# Side-chain swaps in a minibinder against YlqD

The target is the YlqD protein from Bacillaceae.

Target sequence: MQILHTVTVKQILTEKTKQASEKKISQELLQLEKESEQLKFEEKKLLKGNHSASAVKQHISKELAQREEKKKTLEFQLAQLHILPLGSELKSQELTGIVDINIGDVWDEQLLHKTILLKDGKVVDIR

Starting binder sequence: NLDEPISDEQIREYLFALLDLFDAGKVSGDTALKKGREYTAAVRKGAPASTHHEFMRELAKFA

Co-folded model of the target and the binder:
Amino acid sequence: MQILHTVTVKQILTEKTKQASEKKISQELLQLEKESEQLKFEEKKLLKGNHSASAVKQHISKELAQREEKKKTLEFQLAQLHILPLGSELKSQELTGIVDINIGDVWDEQLLHKTILLKDGKVVDIR
Amino acid sequence: NLDEPISDEQIREYLFALLDLFDAGKVSGDTALKKGREYTAAVRKGAPASTHHEFMRELAKFA
């Protein structure tokens, strides 16, 4: 009988993956800054053509706050990369896998959950 | 020994615990940044393992 189980993918922090992650986070931060500036511009346009100034300001404020919170998350992740020791295992994604179960199998955590460990793009361990 | 500098394993312990609290919504983004910066500064100044345990006790209040 086949069932679904959780698969966690972790990456080993190497100099290569540290630099790649720093670049990706920096690019996401720049994109969020651009989106925030676009929202400020759109607010000015909407206030010119819209009699409901309170509704426009509330909507734009919400959108700006969401992006500011995302920026704080990314800034925290970047700060972590600067202090985390090399060899640290960072969770990168979760997947759903298929596992076979048979009469006599041990019903435990290793049946229901697996971890794939990546190093520089290669699977180096499955736990 | 509580007088030894904070170890790599202690750094992982604190930062992953802080991330888990943030991901669970138990600390705000502002709080996570502040605590992460404070811990990082302590590590860079050579703070002892006793300081690490103080930081861990403060995190436990958010659990």

Every structure here is predicted, and every effect comes from comparing computed interfaces rather than from measurement.

## Trial 1: G36M

Carrying G36M in helix 2, the binder is predicted to grip the target more strongly than the starting design does. Glycine makes no steady contact, whereas methionine reaches target F76, A79 and Q80, probably filling vacant space. Binder L15 loses its packing and backbone hydrogen bond with Q80. The variant becomes the parent sequence, the base for further swaps.

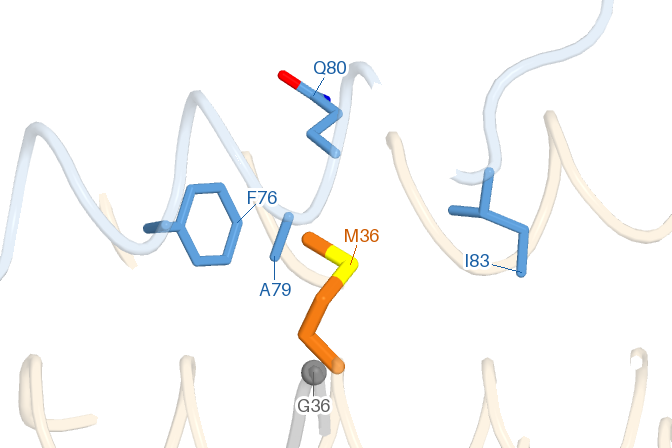
G36M beside target F76, A79, Q80 and I83, with the old residue gray, the new one orange and the target's residues blue. Only one of the repeated predictions is pictured each time, with dashes for its possible hydrogen bonds; the discussion ignores those that don't recur across predictions.

## Trial 2: F16M

Per the model, F16M in helix 1 probably lowers affinity sharply. In the parent sequence, phenylalanine rests against target L84 and L90; with methionine, the binder cannot be placed reliably. A flexible chain seems a poor substitute for a broad ring against these leucines.

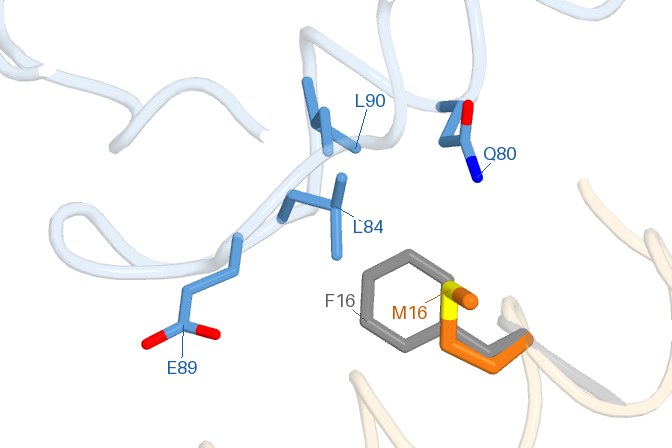
F16M, overlaid on the parent's pose, with target Q80, L84, E89 and L90.

## Trial 3: L15E

For L15E, the computed call is far worse. The helix 1 leucine lies against target I83 and L84, and the glutamate variant has no dependable pose. Burying a charge among these nonpolar side chains is the likely cost.

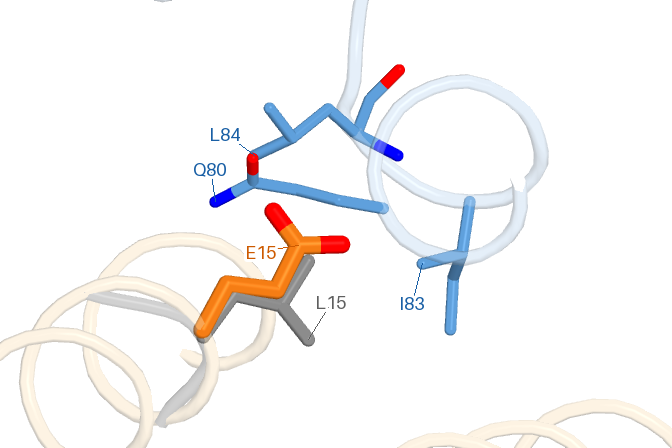
L15E, overlaid on the parent's pose, with target Q80, I83 and L84.

## Trial 4: R12I and L33H

With R12I and L33H, the modelled interaction is much weaker than that of the parent sequence. There, R12 in helix 1 touches target P85 and hydrogen-bonds to S88 and the L86 backbone, while L33 in helix 2 meets target E75 and F76. The variant's placement is uncertain. Isoleucine cannot form side-chain hydrogen bonds and histidine is more polar than leucine, so either swap could be responsible.

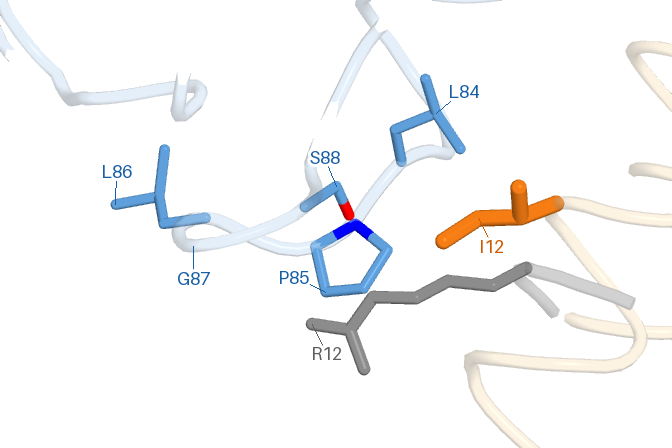
R12I beside target L84, P85, L86, G87 and S88.

## Trial 5: Y39T

The model suggests that Y39T in helix 2 greatly reduces affinity. Tyrosine only grazes target I83, so its contacts do not explain why the variant lacks a reliable pose. The ring may support the binder's own fold, or beta-branched threonine may suit the helix poorly.

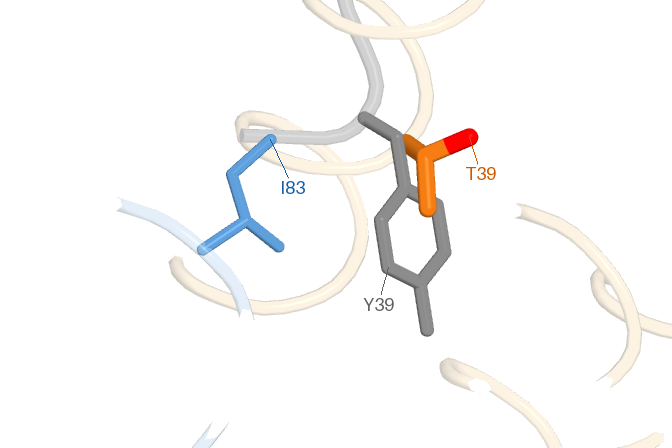
Y39T beside target I83.

## Trial 6: D30E and L33G

For D30E with L33G, both in helix 2, the prediction is far worse. In the parent sequence, D30 forms a salt bridge with target K72, and L33 covers target E75 and F76. The variant finds no convincing placement. Glycine removes a nonpolar side chain and tends to loosen helices, a plausible cause that this pair does not isolate.

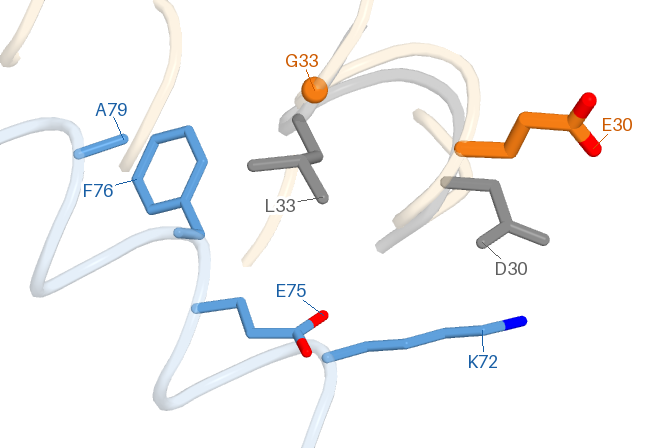
L33G and D30E beside target K72, E75, F76 and A79.

## Trial 7: L19Q

Carrying L19Q in helix 1, the binder is expected to bind far more strongly than the parent sequence. Both side chains lie against target F76, so the contacts leave the gain unexplained. An amide may be more comfortable near polar target Q80. The swap joins G36M in the parent sequence.

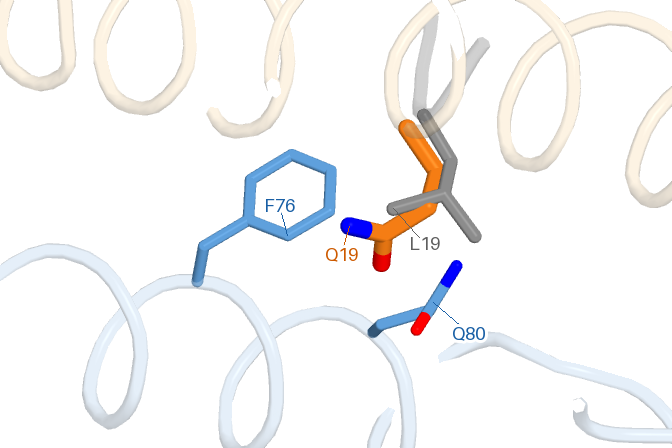
L19Q beside target F76 and Q80.

## Trial 8: I11V and F16N

Per the model, I11V and F16N in helix 1 probably cut affinity steeply. Valine keeps isoleucine's contacts with target I83 and P85, and binder Y39 gains contact with I83, but asparagine loses the ring's hold on target L84 and L90. Together with trial 2, this points toward position 16, without clearing I11V.

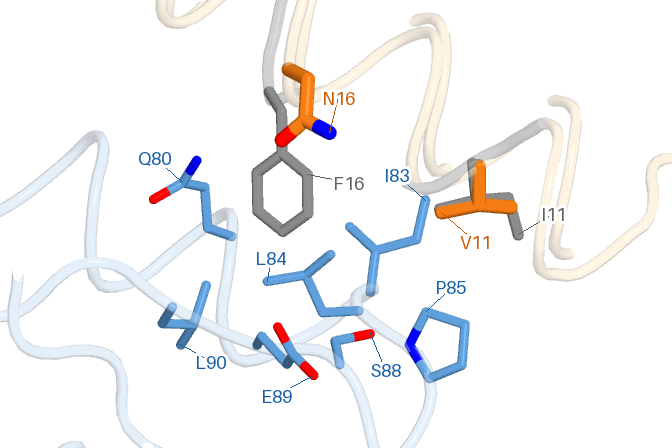
I11V and F16N beside target I83, L84, P85, L90 and their neighbors.

## Trial 9: L15V and G29P

For L15V with G29P, the computed call is better. In helix 1, valine keeps contact with target L84 and trades I83 for Q80. In helix 2, glycine only skims target K72, whereas proline sits against E69 and K72 and may stiffen the backbone.

Elsewhere, binder D30 gains packing against target K72, binder M36 and Y39 settle against target I83, and binder Q19 leaves target F76. The credit cannot be divided, and both swaps enter the parent sequence.

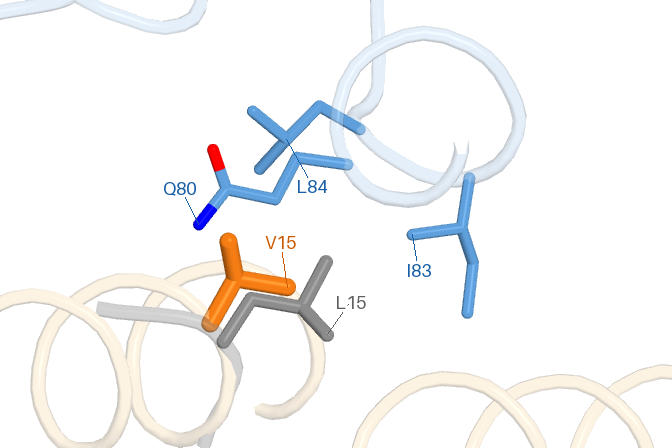
L15V beside target Q80, I83 and L84.

## Trial 10: D30N

With D30N in helix 2, the predicted interaction roughly matches that of the parent sequence, which is retained. Neutral asparagine gives up the salt bridge and hardly reaches target K72, while binder I11 slips off target P85. The charge pair seems to contribute little, as is common where water competes for both partners.

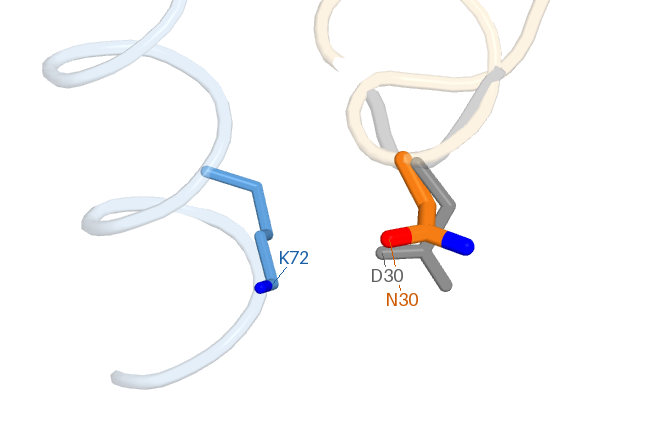
D30N beside target K72.

## Trial 11: I11F and R44L

The model indicates that I11F with R44L probably lowers affinity a great deal. In the parent sequence, I11 in helix 1 fits against target I83 and P85, while R44 in helix 2 merely brushes target H82. No trustworthy pose emerges for the variant. The ring may crowd its site, although losing the arginine could also matter.

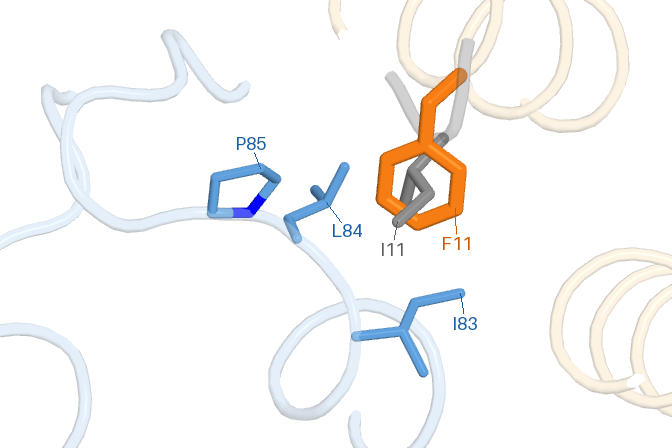
I11F beside target I83, L84 and P85.

## Trial 12: M36Y

For M36Y in helix 2, the modelled verdict is far worse. Tyrosine keeps methionine's contacts with target A79, Q80 and I83 and adds hydrogen bonds to the A79 and I83 backbone. However, it loses target F76, and binder P29 loses target E69. The new bonds apparently cannot repay the poorer fit of a rigid ring.

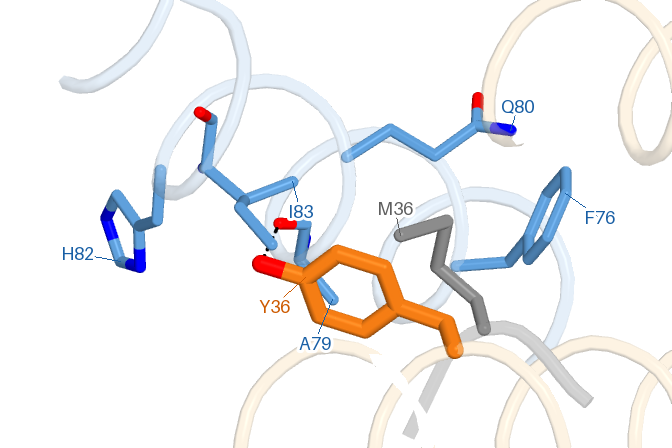
M36Y beside target F76, A79, Q80, H82 and I83.

## Trial 13: L33Y and T40W

Carrying L33Y and T40W in helix 2, the binder forms a weaker predicted interaction than the parent sequence. Leucine touches target K72, E75 and F76, whereas tyrosine touches E75 and A79. Tryptophan keeps threonine's contact with target I83, but binder V43 loses its own. Extra bulk at either position may disturb the helix's seating.

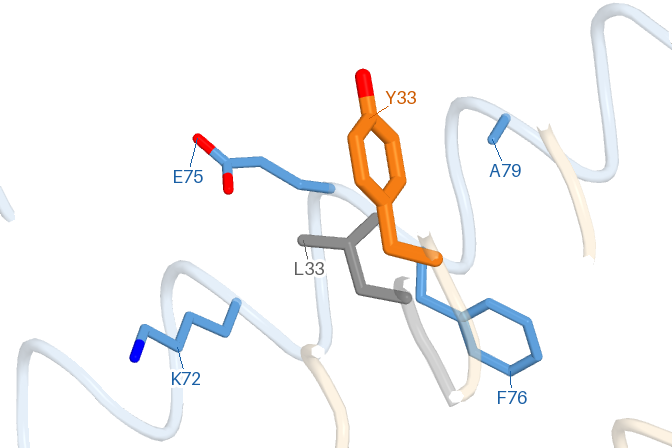
L33Y beside target K72, E75, F76 and A79.

## Trial 14: R12E

Per the model, R12E in helix 1 probably leaves affinity about the same, and it is not adopted. Glutamate still touches target P85 and hydrogen-bonds to S88, though the bond to the L86 backbone disappears. Binder I11 and P29 lose contact with target P85 and K72, respectively. Positive charge thus seems dispensable at position 12.

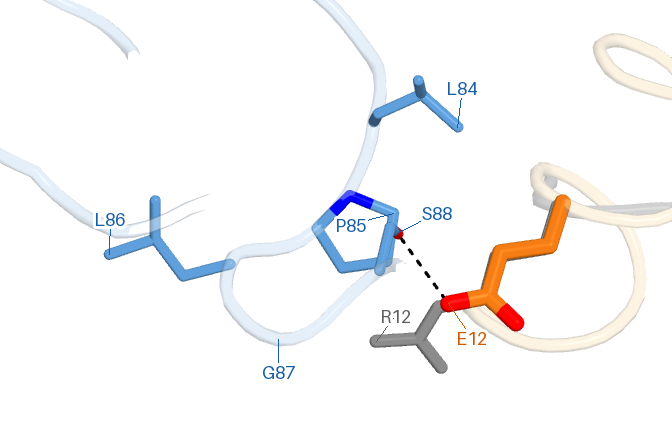
R12E beside target L84, P85, L86, G87 and S88.

## Trial 15: D8Y and D30E

For D8Y with D30E, the computed call is no real difference, so the parent sequence stands. Tyrosine in helix 1 meets target P85 as aspartate does, while binder I11 loses that contact. In helix 2, glutamate forfeits the salt bridge to target K72. Tolerance of D30E here suggests that L33G is the main liability in trial 6.

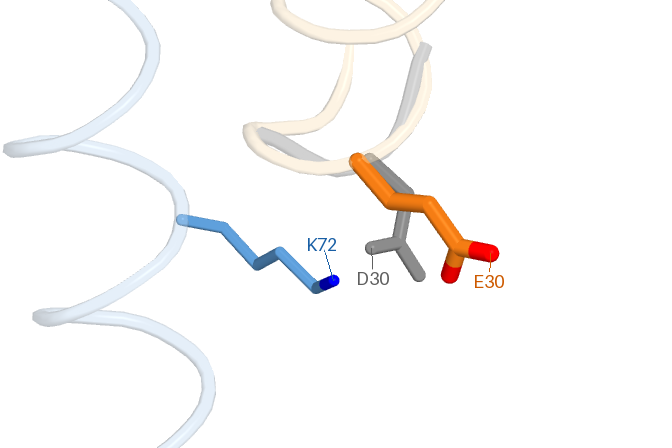
D30E beside target K72.

## Trial 16: L33V and R44E

With L33V and R44E in helix 2, predicted binding is about level with the parent sequence, and neither swap is kept. Valine preserves leucine's contacts with target K72, E75 and F76. Glutamate hydrogen-bonds to target H82, which arginine scarcely reaches, and binder R37 gains a salt bridge with target E75. Binder M36 loses target I83, perhaps offsetting these polar additions.

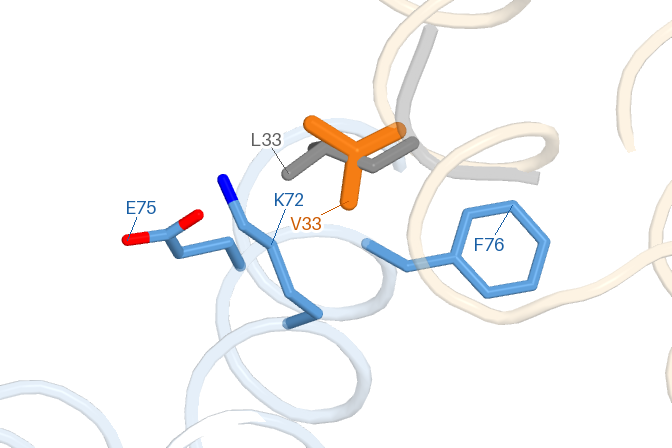
L33V beside target K72, E75 and F76.

## What YlqD wants from a binder

The best design is that of trial 9, carrying L15V, L19Q, G29P and M36 from the G36M swap. Its interface is modelled with confidence, and it is predicted to bind far better than the starting design.

Final binder sequence: NLDEPISDEQIREYVFALQDLFDAGKVSPDTALKKMREYTAAVRKGAPASTHHEFMRELAKFA

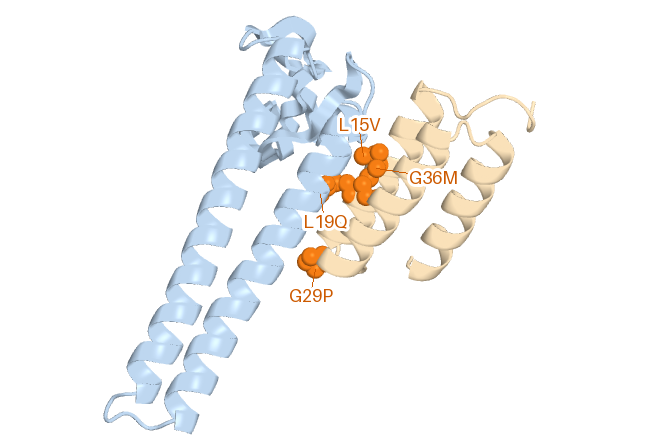
The final complex, with the target pale blue, the binder pale orange and side chains that differ from the start as orange spheres.

The predictions favor close nonpolar packing along the target's helix at F76, A79 and I83, continuing onto L84, P85 and L90. On binder helix 1, they favor phenylalanine at 16, modest aliphatic side chains at 11 and 15, and glutamine at 19, which hydrogen-bonds to target Q80 in the final complex. On helix 2, they favor flexible methionine at 36, leucine or valine at 33, and tyrosine at 39. Proline at 29 and valine at 15 are supported only as a pair.

Binder positions 8, 12, 30 and 44 appear to tolerate changes of charge, and extra polar contacts do not by themselves promise a gain. The predictions disfavor a charge at 15, removing the rings at 16 or 39, and tyrosine at 36. On the less certain evidence of paired swaps, they also discourage large rings at 11, 33 and 40, isoleucine at 12, and glycine or histidine at 33.